The target was a peptidase inhibitor I78 family protein from Sphingomonadaceae.

Target sequence: MKSTAFTLVTASALLVACAPTTHETPTAPAAHDTTPAPHQCQPEAASKLVGHAAPDDAQVKQRTGASTIRRIAPGDMVTHDFRVERITLAIDPAGKVVQAPCG

Starting antibody Fv, with VH and VL each numbered sequentially: VH: QITLKESGPTLVKPTQTLTLTCTFSGFSLSDGETGVSWIRQPPGKALEWLASIYHKDLNHYNPSLKSRLTVTKDTSKNQVVLTMTNMDPVDTATYYCARARSDIADYWGQGTLVTVSS VL: DIQMTQSPSSLSTSVGDRVTITCRASQDISYELAWYQQKPGKAPKLLIYDGSKLHSGVASRFSGSGSGTDFTFTISSLQPEDVATYFCQQHFLYPLTFGQGTKLEIK

Computed backbone of the complex, before any changes:
């Protein structure tokens, strides 16, 4: 009986996988890279929510940079403090944002 | 060193007005972020926030008591004054003043027990 | 008003044990919760604010965690001087409100 020769598998895997390593590329170009601080509410972006249906939390965070969302009825009392990461949405009974301050 | 101390009457009759003074040292109310809060504790019960005062007379009151409360300050004396009208026996409590930062009471006075009875 | 409910109302345990106390808010308060210690006849003392931040001078055996509505306060190894009542307080909306307290004793 003939013996079966087995195939040599040479895997030349090339390649860089562009498989992702999580942020390999450090980008630390100096001061010019003034990326916004994470978790900082941007007042001009927040003001664009006024007059529209209140978005969900993910959309609010994405649009405004806020990481803390305080949803209130108009006229609710808010605390004295200022928090750079917080947005407050005053939402009327129809679900419309009537005020959206950062802080 | 931050200190606060409450002073005023310890016995008040029903319907009378209570006036308590908080005298503090080691901080001022000039920076807009530091305030004084008044908080009470009936014997054996939970703490109840009454009012806070910040720079520029930004006053906040517990809405359940707002018609009876006034808080004022004298920054030259490092004092805050609580006035509470129409006292009733259910107002018997230990009254505290505390330094407020971000609406958190980070330093407290010793408290003063105010008893309301005939 | 935001109601704060603590559990348990009292607790008795041994020196060296891990102690856990919970606080539940009646609505989402983000991370804006403080924990206080009150010894008999004394004013409260702030231990933790913003849910998990240790106040200056507070021992590292104290910690806090949670966000939203459910918060936990932990003493990693109970010491004799930790006998007190512990209160949570939300600082998210006025009126500021406190839990009813948890009395901690040593067996």
């Amino acid at each position: 009986m003939k013996s079966t020769a087995f195939t040599l598998v040479t895997a030349s895997a090339l390649l860089v996988a562009c498989a992702p390593t999580t942020h390999e590329t450090p980008t630390a170009p100096a001061a010019h890279d003034t990326t916004p601080a994470p978790h900082q509410c941007q007042p001009e972006a927040a003001s664009k929510l006024v007059g529209h249906a209140a978005p969900d939390d993910a959309q609010v965070k994405q649009r405004t940079g806020a990481s803390t969302i305080r949803r209130i009825a108009p006229g609710d009392m808010v605390t004295h403090d200022f928090r750079v990461e917080r947005i407050t949405l005053a939402i009327d009974p129809a679900g419309k944002v009537v005020q959206a301050p950062c802080g | 060193q931050i200190t606060l101390k409450e002073s005023g009457p310890t016995l008040v009759k029903p319907t009378q007005t209570l006036t308590l003074t908080c005298t503090f040292s080691g901080f001022s109310l000039s920076d807009g972020e530091t305030g004084v809060s008044w908080i009470r504790q009936p014997p054996g019960k939970a703490l109840e926030w009454l009012a806070s005062i910040y720079h520029k007379d930004l006053n906040h009151y517990n809405p359940s008591l707002k018609s009876r409360l006034t808080v004022t300050k004298d920054t030259s004396k490092n004092q805050v004054v609580l006035t509470m009208t129409n006292m009733d026996p259910v107002d018997t409590a230990t009254y505290y003043c505390a330094r407020a930062r971000s609406d958190i009471a980070d330093y407290w006075g010793q408290g003063t027990l105010v008893t309301v009875s005939s | 008003d935001i109601q704060m409910t603590q559990s348990p109302s009292s607790l008795s345990t041994s020196v060296g044990d891990r102690v856990t106390i919970t606080c539940r808010a009646s609505q989402d308060i983000s991370y804006e919760l403080a924990w206080y210690q009150q010894k008999p006849g004394k004013a409260p003392k702030l231990l933790i604010y913003d849910g998990s931040k240790l106040h200056s001078g507070v021992a590292s055996r104290f910690s806090g965690s949670g966000s939203g509505t459910d918060f936990t306060f932990t003493i990693s190894s109970l010491q004799p001087e930790d006998v007190a009542t512990y209160f949570c307080q939300q600082h998210f909306l006025y009126p500021l409100t406190f839990g009813q307290g948890t009395k901690l004793e040593i067996k």

All structures and outcomes described here were predicted computationally, and none was measured in an experiment.

The first variant carried VL Y94R, replacing a CDR-L3 tyrosine that lay against target Met77, Val78 and Thr79. Predicted binding after this substitution was greatly reduced. No reliable pose emerged, but a flexible, charged arginine was probably a poor replacement for a ring on this largely nonpolar stretch.

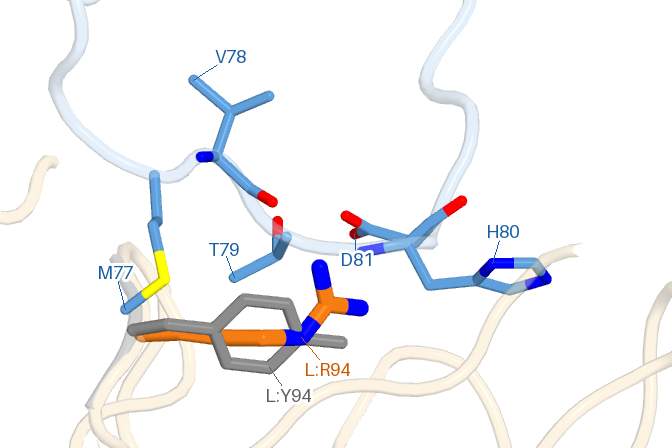
VL Y94R laid onto the earlier pose near target Met77 to Asp81, with the old side chain in gray, the new in orange and the target's residues in blue. The close-ups each come from a single predicted structure, whose polar contacts are dashed; the discussion ignores those that don't recur across predictions.

The next variant combined VH Y54D and Y61W with VL H91L. VH Tyr54 had rested on target His80, while VH Tyr61 grazed target Met77 and VL His91 grazed target Thr79 and Arg83. Computed affinity worsened. The complex could not be modelled with confidence, and no single substitution could be blamed.

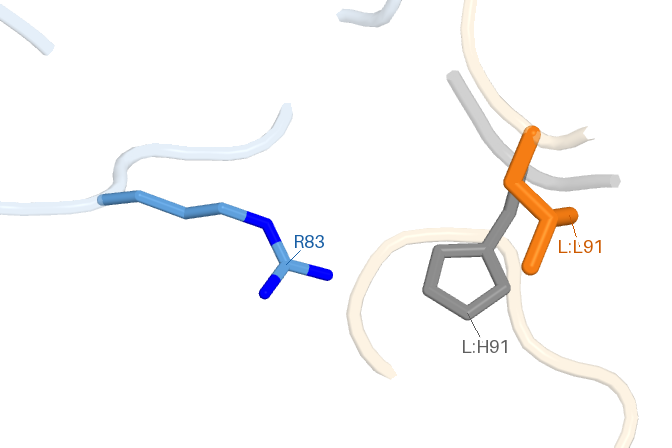
VL H91L beside target Arg83.

VL E32Q, F92Y and Y94W were tried together. VL Glu32 had formed salt bridges with target Arg83 and Arg86, VL Phe92 had contacted target Arg70, and VL Tyr94 had covered target Met77 to Thr79. Adding these substitutions was predicted to weaken binding. The pose was uncertain, though loss of the negative charge or the bulk of tryptophan may have contributed.

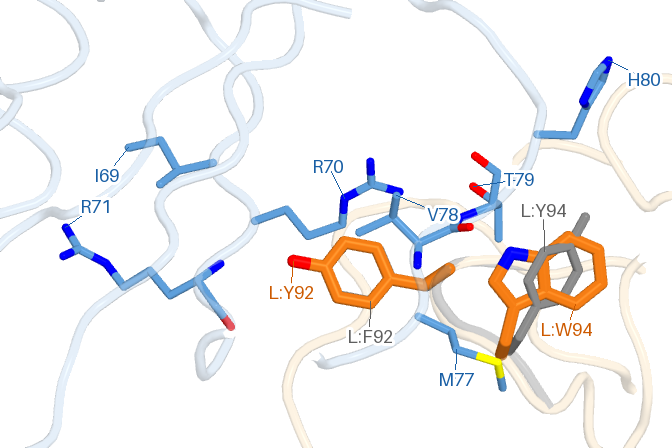
VL Y94W and F92Y laid onto the earlier pose, with target Ile69 to Arg71 and Met77 to His80.

VL Y31L replaced a CDR-L1 tyrosine that lay against target Arg83 and Glu85 and hydrogen-bonded to both. It left modelled binding about the same, so the starting design remained the current lead. The leucine made no lasting contact, but VL Tyr94 gained a backbone-to-backbone hydrogen bond with target Met77, which may have offset the loss.

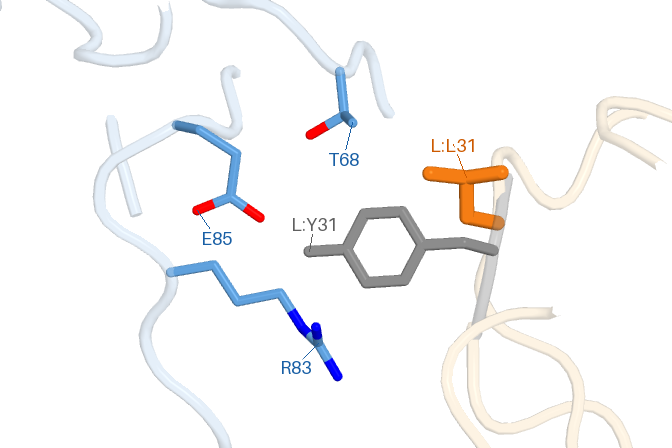
VL Y31L with target Thr68, Arg83 and Glu85.

VH Y54P replaced the CDR-H2 ring that rested on target His80. Binding after this substitution was predicted to be reduced. No dependable pose was obtained, but as with the earlier aspartate, the missing ring was a plausible cause, and proline may also have distorted the loop.

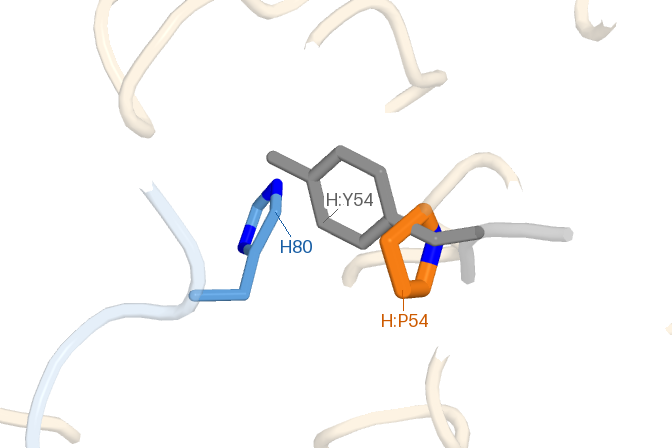
VH Y54P beside target His80.

VH L58K altered another CDR-H2 residue that leaned on target His80. Predicted affinity improved, and the variant became the current lead. The lysine held no steady contact itself, but neighbouring VH Asp57 now lay against target His80 and hydrogen-bonded to it. The benefit may therefore have been indirect, with the loop settling differently once the leucine was gone.

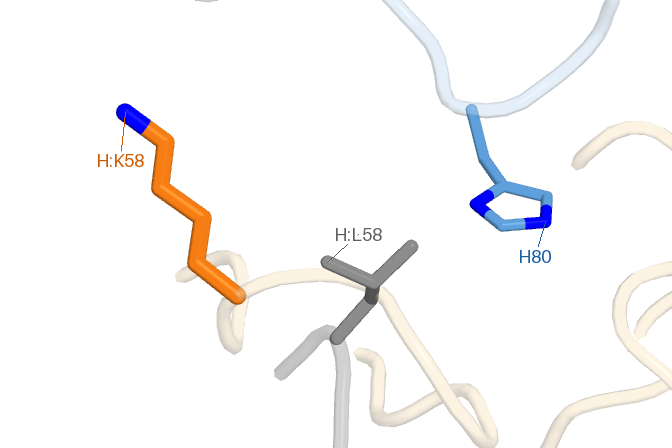
VH L58K beside target His80.

VH Y54R, VH S102T and VL E32K were then added. The old residues had contacted, respectively, target His80, target Asp81, and the target pair Arg83 and Arg86. The combination was expected to make binding far weaker. The model could not place the Fv confidently. A lysine facing two arginines suggested repulsion, although its effect was not isolated.

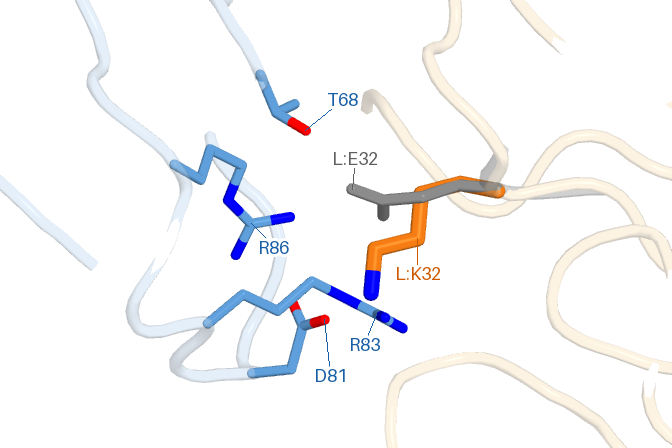
VL E32K laid onto the earlier pose, with target Asp81, Arg83 and Arg86.

Another variant joined VH D103E to VL E32A and H91Y. VH Asp103 had hydrogen-bonded to the backbone of target His80, VL Glu32 had paired with the two target arginines, and VL His91 had brushed target Thr79 and Arg83. Together the substitutions made computed binding much weaker. Alanine could not have kept the salt bridges, but the pose was unresolved and the three effects were inseparable.

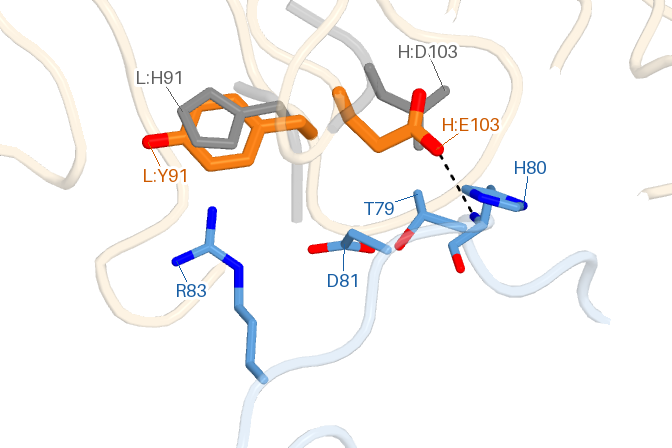
VH D103E and VL H91Y with target Thr79, His80, Asp81 and Arg83.

VH H55W, K56D and H60A all fell in CDR-H2, where His55 and Lys56 had made no stable contact and His60 had only skimmed target Val78. Predicted binding after these substitutions was improved, and all three entered the current lead. VH Trp55 and Asp56 both met target His80, the aspartate with a hydrogen bond, while VH Asp57 lost its contacts there and VH Gly32 its backbone hydrogen bond. A broad ring and an acceptor plausibly suited the imidazole, though no substitution could be credited alone.

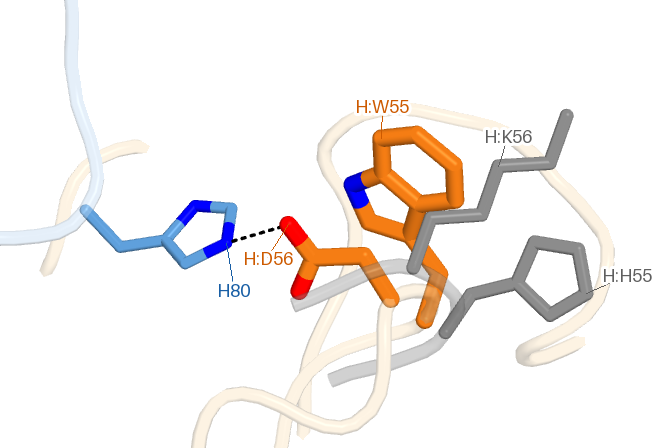
VH K56D and H55W around target His80.

VL H91Y was next made by itself, at the histidine that lightly touched target Thr79 and Arg83. Modelled affinity worsened sharply. The tyrosine touched the same residues just as lightly, and contacts with target His80 and Arg83 were even gained elsewhere, so the contacts did not explain the decline.

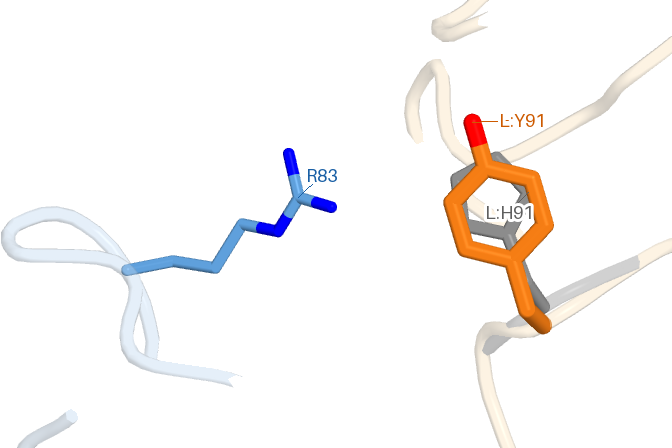
VL H91Y beside target Arg83.

VH Y54Q and K58Q were combined with VL S30H. VH Tyr54 had rested on target His80, VH Lys58 had scarcely reached it, and VL Ser30 had hydrogen-bonded to target Thr68. Adding the three was predicted to weaken binding. Both glutamines lay against target His80, while VL His30 stayed on target Thr68 but hydrogen-bonded instead to the backbone of target Ile69. Losing the ring at VH position 54 was again one possible cause.

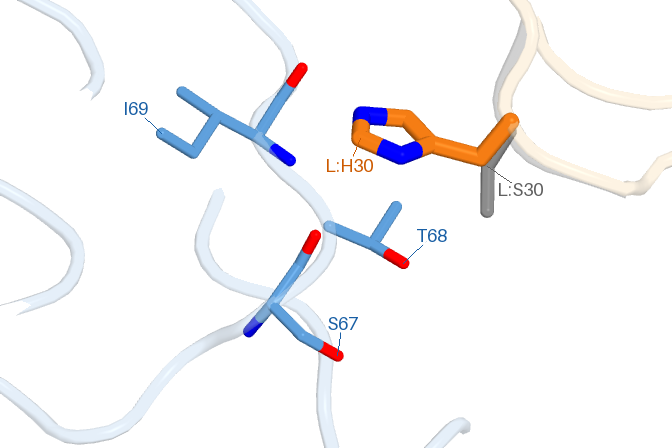
VL S30H with target Ser67, Thr68 and Ile69.

VL Y94R was repeated in the current lead, where the tyrosine still covered target Met77, Val78 and Thr79. It made predicted binding weaker. Arginine reached the same three residues, but VH Asp56 no longer packed against target His80, nor VL Phe92 against target Thr68. Reaching this stretch was apparently not enough without a suitably shaped side chain.

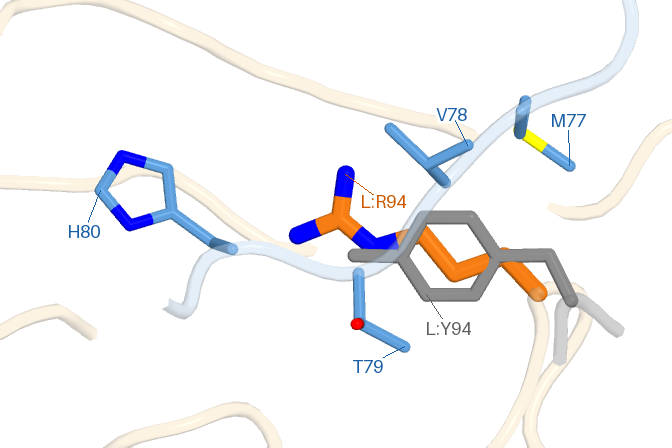
VL Y94R with target Met77 to His80.

VL Y94H replaced the same tyrosine on the same stretch. Computed binding after this substitution was essentially unchanged, and the current lead was kept. Histidine preserved all three contacts and added a hydrogen bond to the backbone of target Val78, suggesting that a smaller aromatic ring could serve about as well.

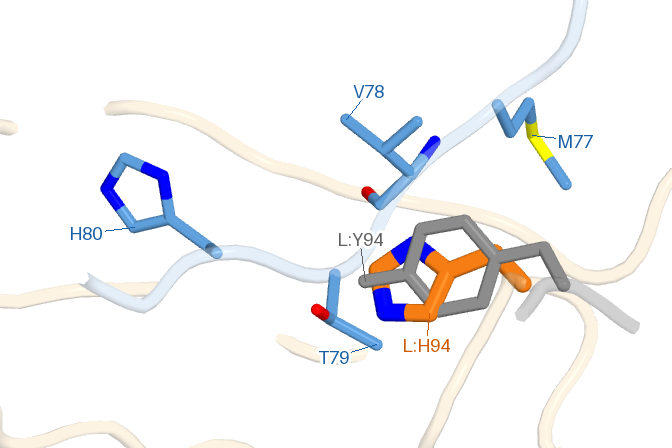
VL Y94H with target Met77 to His80.

VH K58D, VH S102N and VL Y31D came together. VH Lys58 had grazed target His80, VH Ser102 had grazed target His80, Asp81 and Arg83, and VL Tyr31 had hydrogen-bonded to target Arg83 and Glu85. Predicted affinity fell steeply. VH Asp58 met target His80, VH Asn102 met target Asp81, and VL Asp31 formed a salt bridge with target Arg83. These gains may have been outweighed by the lost contacts with target Glu85 and the lost packing of VH Asp56 against target His80.

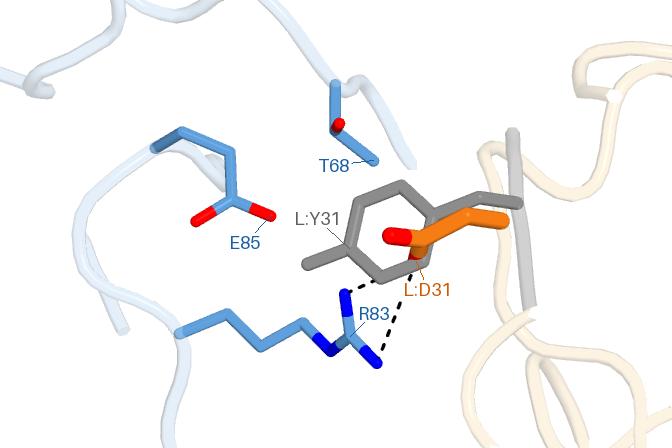
VL Y31D with target Thr68, Arg83 and Glu85.

VH D103E, now alone, lengthened the CDR-H3 aspartate that lay on target Thr79 and hydrogen-bonded to the backbone of target His80. Adding it was predicted to tighten binding, and it was carried forward. Glutamate kept both contacts and gained packing and a side-chain hydrogen bond with target His80, although VH Asp56 lost its packing there. The extra methylene probably gave enough reach to outweigh the nearby like charge of target Asp81. The earlier decline with D103E thus more likely came from the accompanying VL substitutions.

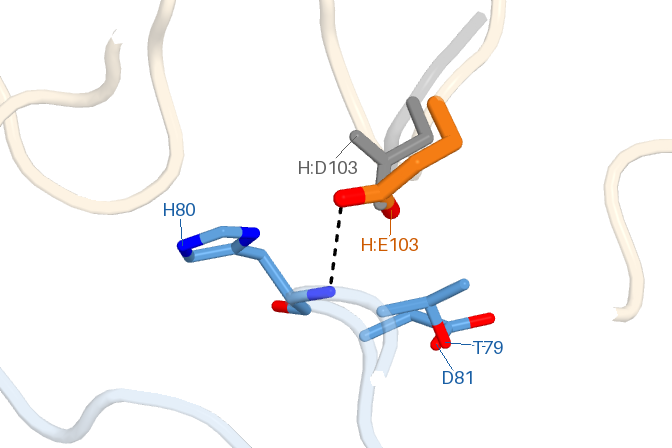
VH D103E with target Thr79, His80 and Asp81.

This variant was the best overall, carrying VH H55W, K56D, L58K, H60A and D103E with VL unchanged. It had a confidently modelled interface and was predicted to bind far better than the starting design.

Final sequence: VH: QITLKESGPTLVKPTQTLTLTCTFSGFSLSDGETGVSWIRQPPGKALEWLASIYWDDKNAYNPSLKSRLTVTKDTSKNQVVLTMTNMDPVDTATYYCARARSEIADYWGQGTLVTVSS VL: DIQMTQSPSSLSTSVGDRVTITCRASQDISYELAWYQQKPGKAPKLLIYDGSKLHSGVASRFSGSGSGTDFTFTISSLQPEDVATYFCQQHFLYPLTFGQGTKLEIK

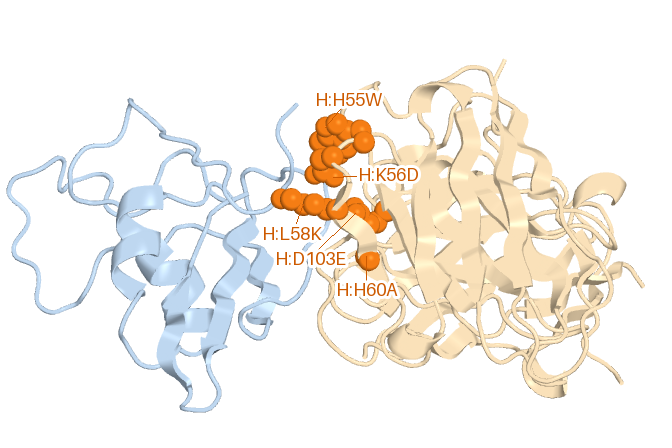
The final complex, with the target in pale blue, the binder in pale orange and the side chains that differ from the start as orange spheres.

The predictions favored a binder that surrounded target His80 with aromatic rings at VH positions 54 and 55 and a long hydrogen-bond acceptor, glutamate, at VH position 103. Lysine was preferred to leucine at VH position 58, despite making little contact. Target Met77 to Thr79 suited a modest ring, tyrosine or histidine, at VL position 94. Acidic VL Glu32 and Asp50 paired with target Arg83, the former also with target Arg86, while VL Phe92 and Leu93 covered target Arg70, though none of these four was varied alone.

The predictions disfavored arginine at VL position 94, tyrosine at VL position 91 and proline at VH position 54. Every combination that removed VH Tyr54 or VL Glu32 also fared worse, which argued for keeping both. Added contacts, even a salt bridge, did not by themselves signal stronger predicted binding.